Side-chain edits in a minibinder against the VapB45-like HTH domain protein

The binder covered a mixed surface on its target, the putative antitoxin VapB45-like DNA-binding HTH domain-containing protein. Part of that surface was formed by loops with exposed hydrophobic side chains, and part by helices carrying many charged residues. The binder itself had 65 residues, arranged as two helices joined by a short loop.

Target sequence: MGTKAGRREDVRFDVPLYTQAEAARYLAMPESTFRTWARGYTRQRQGRRPVTGAPLVTYLRPANPQDPSIPFIGLAEGMFLSALRRANVPLQQIRPALELVREKLGVEHALASKRLYVVGAQLLWEVSESSDLDRDARYGARDLIVLRNGQYVFRQAVEQYLRRIEYAEDEFARRVHLPEYEVADVIADPLINFGQPFFQATGTPIEAVLSRHRAGEPIEDLAEDYGLPYDEVVEVVERHRRRAA

Starting binder sequence: SKVLKKYLKEFKALLKDFKKPIKAYKYYYKKGYLLLAKESLKEDTNFFRRSFTKLYNRFIREAKQ

Modelled complex:
């Protein structure tokens, strides 16, 4: 961590804001799965070459294991992958195609780039048809563009992702609307509340609501005090209740 | 009073909630992330002030009853 005091780095890329557990929770997915996205994996096989998977989201190795390790851009990259996972895309099969799309887009953090929306489907089609590319990459690309129940898998995933991302002028994510919540509009913004989620409606951190609810305050009072829609508070409380306290 | 005891519990929870942004500020400030520390604490302080005012006004209203 070579950051100078008072330096204006791009917080989205350079500052770890989330633990792996927090990031997985905000993306509504298992922590163990997110950990393989952040850190990669190597799986030993008896009598065969090991199976490896490269990291797919940005990870900033922490000095202390309990410290945050995922910057905002890593959370945004994870949102795209989470959309693919919810569409039942076998990530192991598509990793080679994703690596080629990243390379062809020519930008760091390609999965959090608006360019993925603009040219990603075309790049996948080109990879799937190329006779001079690796077979795994070609088949992975075909798996992403093959119709599934009458819908294109990649386009569907991109559309879900785009509905929840606000982009900066450099075409990288700057705010996300967390997919964990369907009724509540809950935002992660790297410059607000240290990247911790808040209700869009009033800027109220969700932890402020959860903390007071744990102390015994009724949802009705919390919604009134913070000026929040009752249904949004109910959803946030309900989602938290389904986790270990 | 019963009203006062109720609201003291809620004020304590609000103060406890504000300690979290302060701890985060110190952590990120120590790491050299001044823009993040400054802007995020500013927003959280504004939120706390508004929340305190609303809770206080409810307390006063109920204490007059």
């Amino acid at each position: 961590m070579g950051t100078k005091a008072g330096r204006r780095e791009d917080v989205r890329f350079d500052v770890p804001l989330y633990t792996q557990a927090e990031a997985a929770r905000y993306l509504a997915m298992p922590e163990s799965t997110f950990r393989t996205w952040a850190r990669g994996y190597t799986r030993q096989r008896q009598g065969r070459r090991p199976v490896t998977g490269a990291p797919l989201v940005t990870y900033l190795r922490p000095a202390n294991p309990q410290d945050p390790s995922i910057p905002f851009i890593g959370l945004a990259e994870g949102m795209f992958l989470s959309a693919l996972r919810r569409a039942n895309v076998p990530l192991q099969q598509i990793r080679p195609a994703l690596e080629l799309v990243r390379e062809k887009l020519g930008v760091e953090h390609a999965l959090a780039s608006k360019r993925l929306y603009v040219v990603g489907a075309q790049l996948l089609w080109e990879v799937s048809e190329s006779s001079d590319l690796d077979r795994d990459a070609r088949y992975g690309a075909r798996d992403l563009i093959v119709l599934r129940n009458g819908q294109y898998v990649f386009r569907q995933a991109v559309e879900q992702y785009l509905r929840r991302i606000e982009y900066a002028e450099d075409e990288f994510a700057r705010r996300v609307h967390l997919p964990e919540y369907e009724v509540a509009d809950v935002i992660a913004d790297p410059l607000i509340n240290f990247g911790q989620p808040f209700f869009q409606a009033t800027g109220t951190p969700i932890e402020a609501v959860l903390s007071r609810h744990r102390a015994g305050e009724p949802i009705e009072d919390l919604a009134e005090d913070y000026g929040l829609p009752y249904d949004e508070v109910v959803e946030v409380v309900e989602r938290h209740r389904r986790r270990a306290a | 009073s019963k009203v006062l005891k109720k609201y003291l519990k809620e004020f304590k929870a609000l103060l406890k909630d504000f300690k979290k942004p302060i701890k985060a500020y110190k952590y990120y400030y120590k790491k050299g992330y001044l823009l993040l520390a400054k802007e995020s604490l500013k927003e959280d302080t504004n939120f706390f002030r508004r929340s305190f005012t609303k809770l206080y006004n409810r307390f006063i209203r109920e204490a007059k009853q």

All structures and binding effects described here were computed, and none was measured. Each variant was built on and compared with the reference, meaning the best design up to that point. Edits were carried forward only when the variant became the new reference.

1. G32M ranked far worse than the starting design. Binder G32 sat in the connecting loop and only grazed target G6, and with methionine there the model could not place the binder reliably. Glycine allows tight turns and takes up little room, so the loop may have needed either property, but the uncertain structure left the cause open.

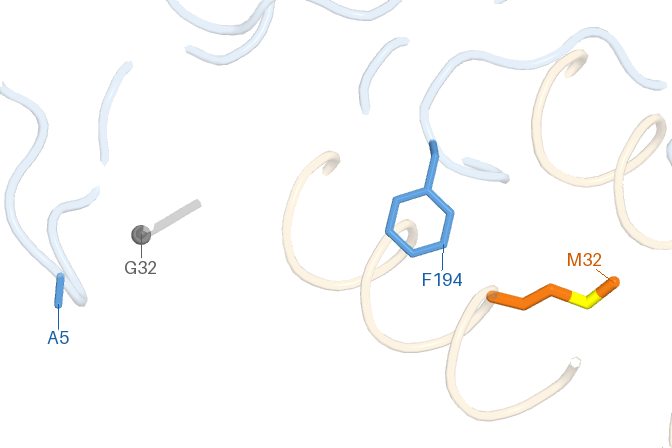
G32M is laid onto the earlier design's pose near target A5 and F194, with the old side chain gray, the new one orange and target residues blue. The close-ups each come from a single predicted structure, whose polar contacts are dashed; the text follows the consensus of the predictions, so the two can differ.

2. E10R increased predicted affinity and became the reference. In the binder's first helix, E10 had lain against target E217 and near target D221, crowding negative charges together. Arginine rested against target A215 and E217 and hydrogen-bonded to the backbone of target G216. Relief of repulsion at this acidic patch was a likely reason for the gain.

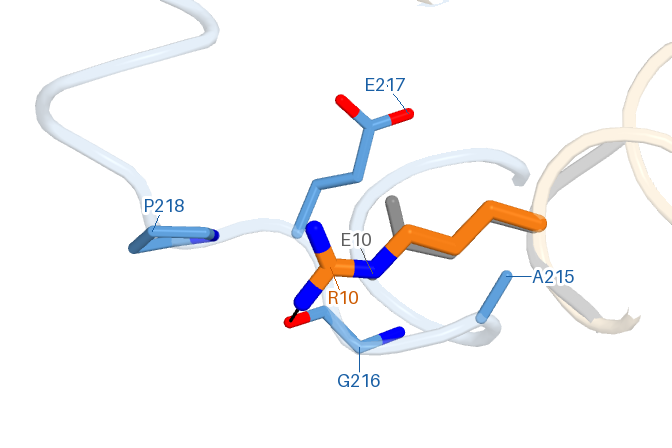
E10R is shown with target A215, G216, E217 and P218, with the old binder laid onto the new pose.

3. L55F with R58N left the ranking about the same. In the second helix, binder L55 had only skimmed the target, while binder R58 had formed salt bridges with target D221, E224 and D225. Neither replacement held a steady contact. Binder R10 picked up a salt bridge to target D225, which may have offset the loss, or the original bridges may have been worth little.

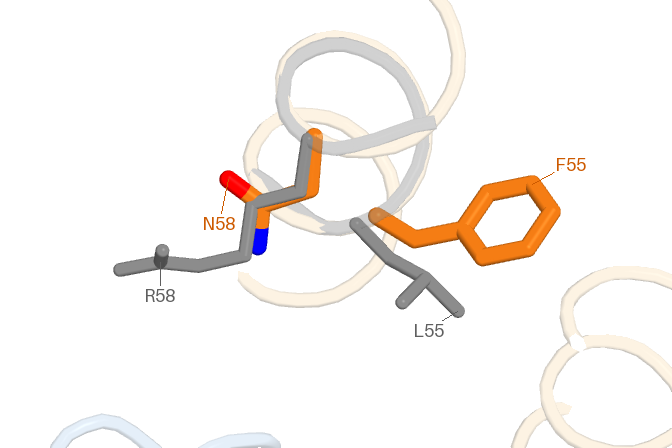
L55F and R58N are shown with the old binder laid onto the new pose and no target residue close enough to draw.

4. D17H made no clear difference to predicted affinity. Binder D17, in the first helix, had hydrogen-bonded to target S211 while sitting near the like charge of target E207. Histidine lay against target E207, A208 and S211 without that bond. Removing the repulsion and losing the bond may have roughly cancelled.

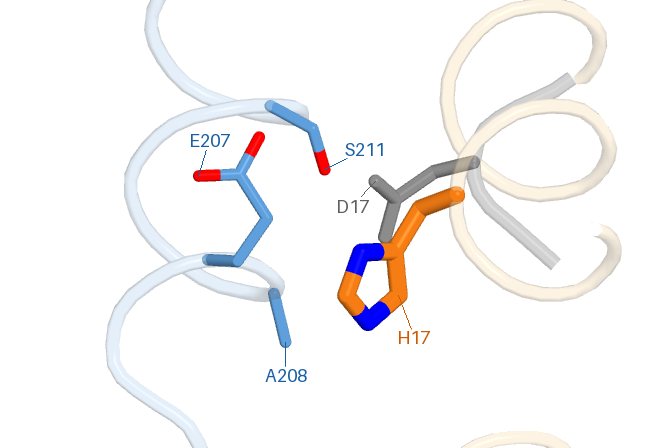
D17H is shown beside target E207, A208 and S211.

5. With L41M, the modelled interaction stayed about as strong. Both side chains at this second-helix position only brushed target F194, so exchanging one medium-sized hydrophobic residue for another probably changed little at the interface.

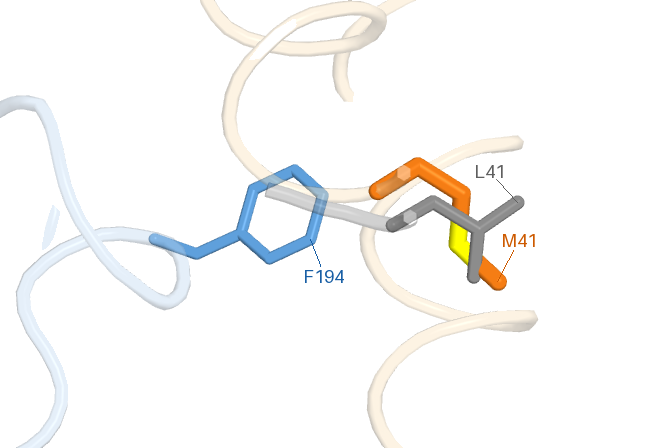
L41M is shown next to target F194.

6. S40T with K54R ranked level with the reference. Both sites were in the second helix. Like serine, binder T40 lay against target N193 and F194, but its hydrogen bond went to the backbone of target L191 instead of F194. Binder R54 kept lysine's contact with target D225 and also reached target Y226 and G227, with no net benefit for the pair.

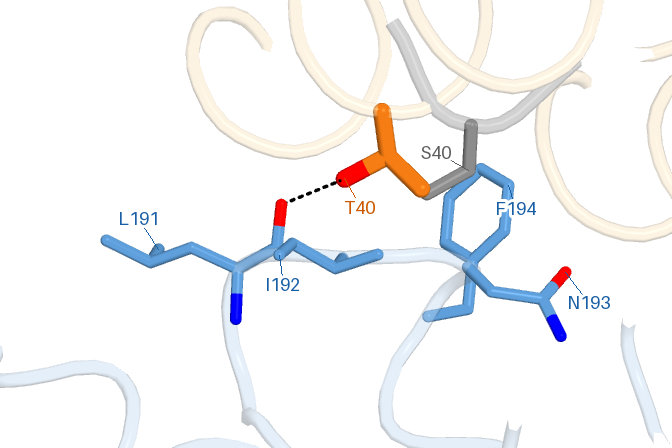
S40T is shown against target L191, I192, N193 and F194.

7. R58K was computed to be neutral. Arginine had bridged to target D221, E224 and D225, whereas lysine engaged only E224, and binder R10 again gained a salt bridge to target D225. Exposed salt bridges compete with water and often contribute little, which could explain the tolerance here and in variant 3.

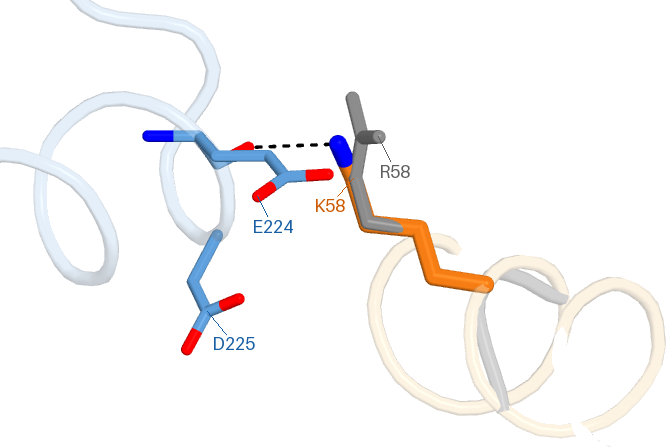
R58K is shown near target E224 and D225, with the old binder laid onto the new pose.

8. Y33L decreased predicted affinity. From the binder's loop, tyrosine had contacted target E9 and V15, while leucine reached only V15. Binder R10 also lost contact with target A215. The long, flat aromatic side chain probably covered this loop surface better than a shorter, branched one could.

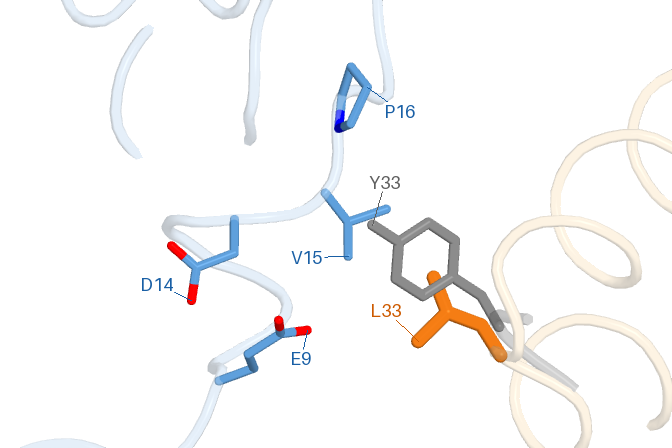
Y33L is shown with target E9, D14, V15 and P16.

9. A13I left the design about as likely to bind, by the model. Alanine in the first helix had scarcely reached target S211 and A215, and isoleucine made fuller contact with both. However, binder R10 lost its contacts with target A215 and G216, and binder D17 no longer rested against target S211. The extra bulk may have cost its neighbours as much as it gained.

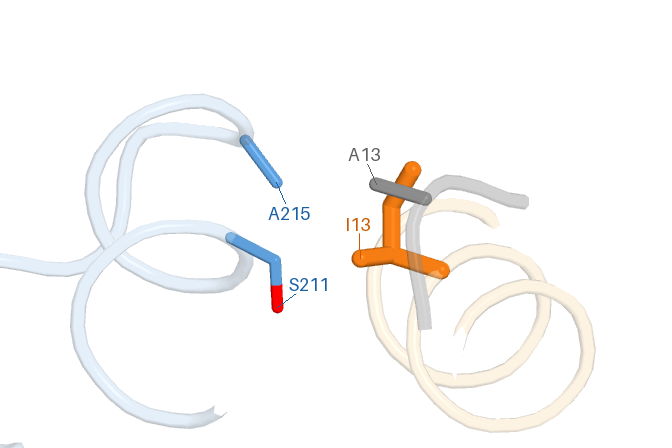
A13I is shown beside target S211 and A215.

10. E43Y strengthened the modelled interaction and joined E10R in the reference. Glutamate in the second helix had made only glancing contact with target I192 and N193. Tyrosine settled against target I192, N193 and P205 and hydrogen-bonded to the backbone of target G203. This site appeared to suit a ring that could cover nonpolar surface while offering a hydroxyl to the backbone.

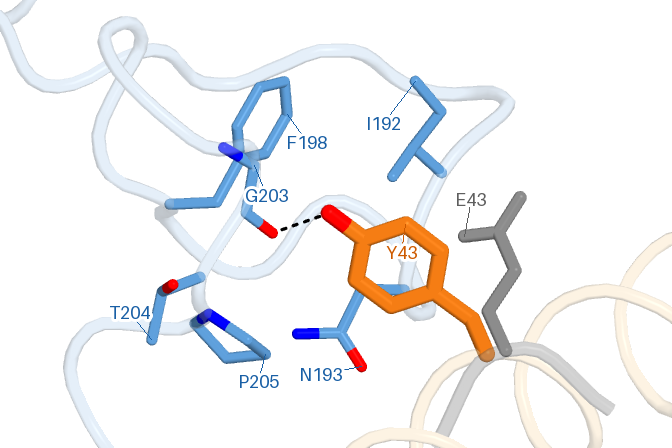
E43Y is shown among target I192, N193, F198, G203, T204 and P205.

11. L55G did not appreciably move the ranking. Binder L55 had leaned on target E217, and glycine kept no lasting contact. Although glycine tends to destabilize helices, no penalty was evident. Together with variant 3, this suggested that the position contributed little to the interface.

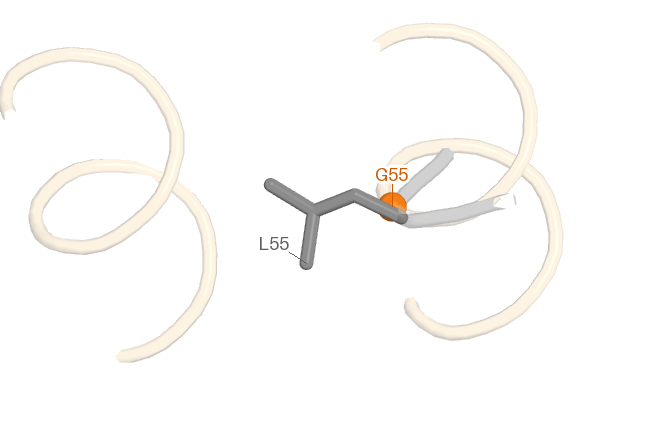
L55G is shown with the old binder laid onto the new pose and no target residue near enough to draw.

12. Y43G with R58K was computed to be unfavorable. Glycine gave up tyrosine's contacts with target I192, N193 and P205 and its bond to target G203. Binder K58 kept salt bridges to target D221 and D225 but not E224. Since R58K alone had been neutral in an earlier reference, losing the tyrosine was the likelier cause, though Y43G was not tested separately.

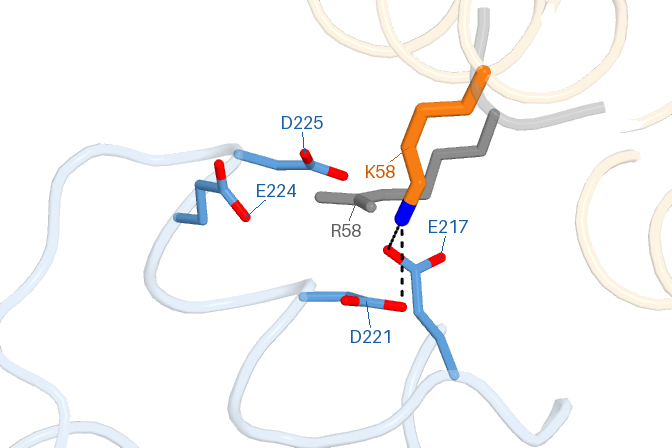
R58K is shown with target E217, D221, E224 and D225.

13. A24F with Y43N weakened the modelled interaction. In the first helix, binder F24 kept alanine's contact with target F194 and added target Q196. Binder N43 only grazed target L191 and I192 and lacked the bond to target G203. The result was consistent with a need for tyrosine's reach, although a cost from the bulky phenylalanine could not be excluded.

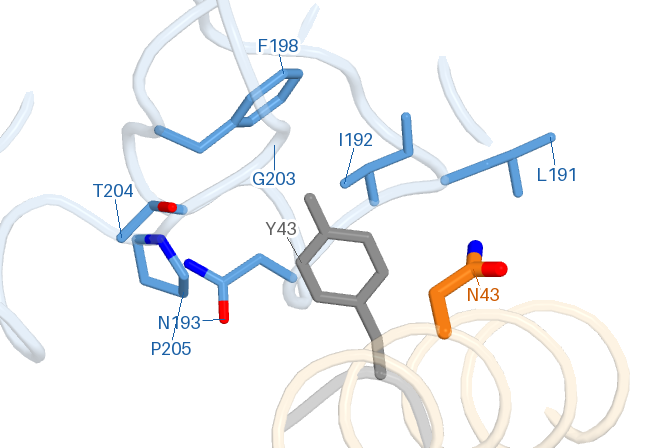
Y43N is shown among target L191, I192, N193, F198, G203, T204 and P205.

14. A13V ranked better and was carried into the reference. Where alanine had just brushed target A215, valine sat against target R212 and A215. Binder R10 gained salt bridges to target E217 and D221 while losing its bond to target G216, and binder Y27 gained a hydrogen bond to target D67. Valine may have fitted this space better than the larger isoleucine, though the two were tested in different references.

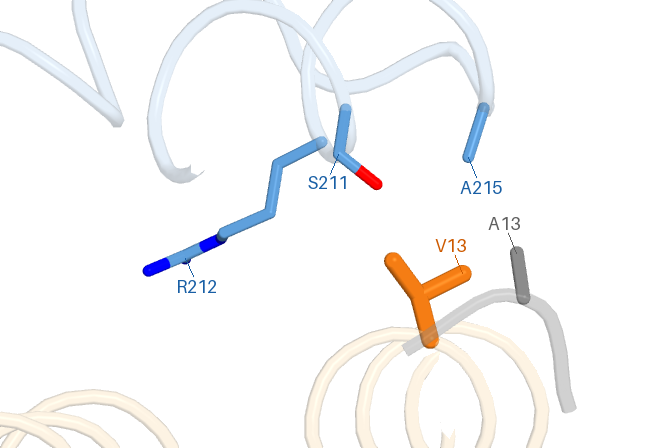
A13V is shown beside target S211, R212 and A215.

15. F48Y with R58K increased predicted affinity, and both edits entered the reference. In the second helix, binder F48 had made no steady target contact, and tyrosine only skimmed target A208. Binder K58 retained just the salt bridge to target D225. Elsewhere, binder V13 gained contact with target S211 and binder R61 lost a salt bridge to target E224. These contacts did not explain the gain, and F48Y was never tested alone.

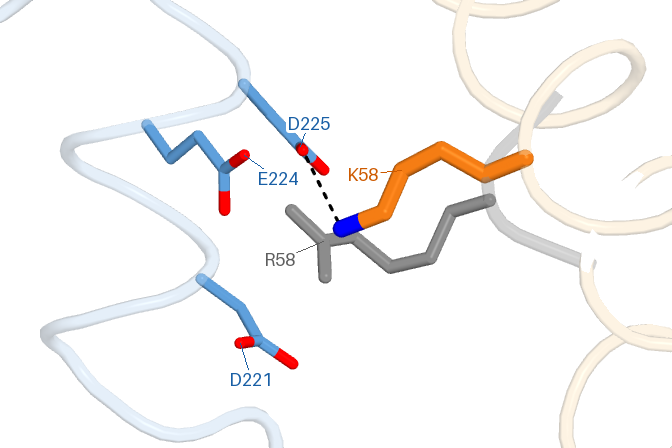
R58K is shown near target D221, E224 and D225.

16. K9I left predicted affinity essentially unchanged. Binder K9, in the first helix, had hydrogen-bonded to the backbone of target A215, which isoleucine touched only lightly. That bond was apparently dispensable.

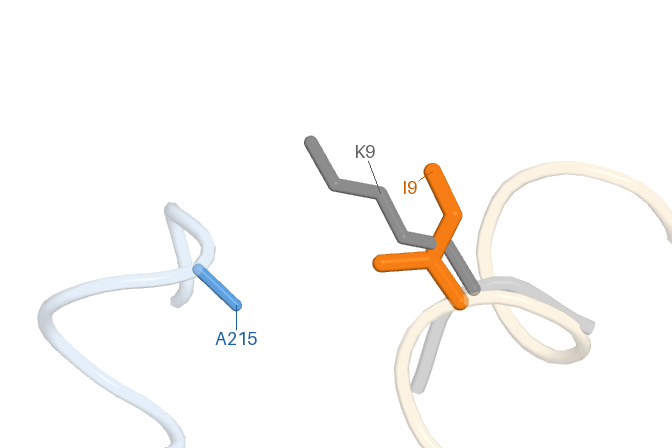
K9I is shown next to target A215.

The best design overall was variant 15, which carried E10R, A13V, E43Y, F48Y and R58K. It ranked far better than the start, and its interface was predicted with confidence.

Final binder sequence: SKVLKKYLKRFKVLLKDFKKPIKAYKYYYKKGYLLLAKESLKYDTNFYRRSFTKLYNKFIREAKQ

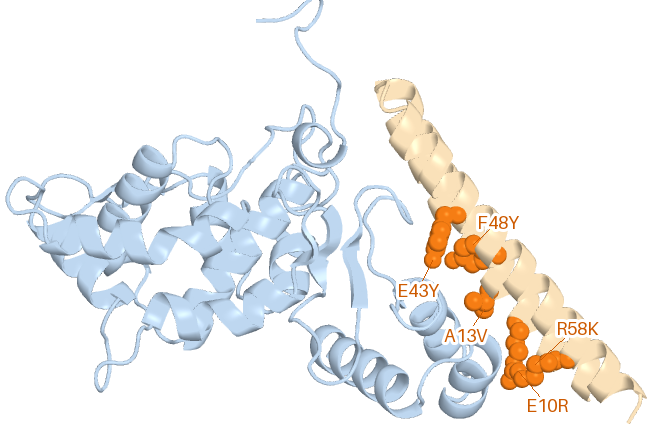
The final complex is shown with the target pale blue, the binder pale orange and the side chains that differ from the start as orange spheres.

Against the target's loops, the predictions favored aromatic coverage combined with hydrogen bonds to the backbone. The clearest cases were binder Y43, lying on target I192 and bonding to G203, and binder Y33, covering target V15 and P16. Binder Y28, L36 and S40 around target F194, and binder F47 against target T204, P205, A208 and Y226, also carried the modelled interface, although none was edited on its own.

Against the target's helices, the predictions favored arginine over glutamate at binder position 10, facing target E217 and D221, and a compact hydrophobic valine at binder position 13. Binder Y48 and K58 were favored as a pair for unclear reasons, while binder positions 9, 17, 41 and 55 tolerated the edits tried. The choices to avoid in the binder, by the model, were an acidic side chain facing the acidic patch, a smaller residue in place of Y33 or Y43, and above all a bulky residue such as methionine in place of the loop's G32.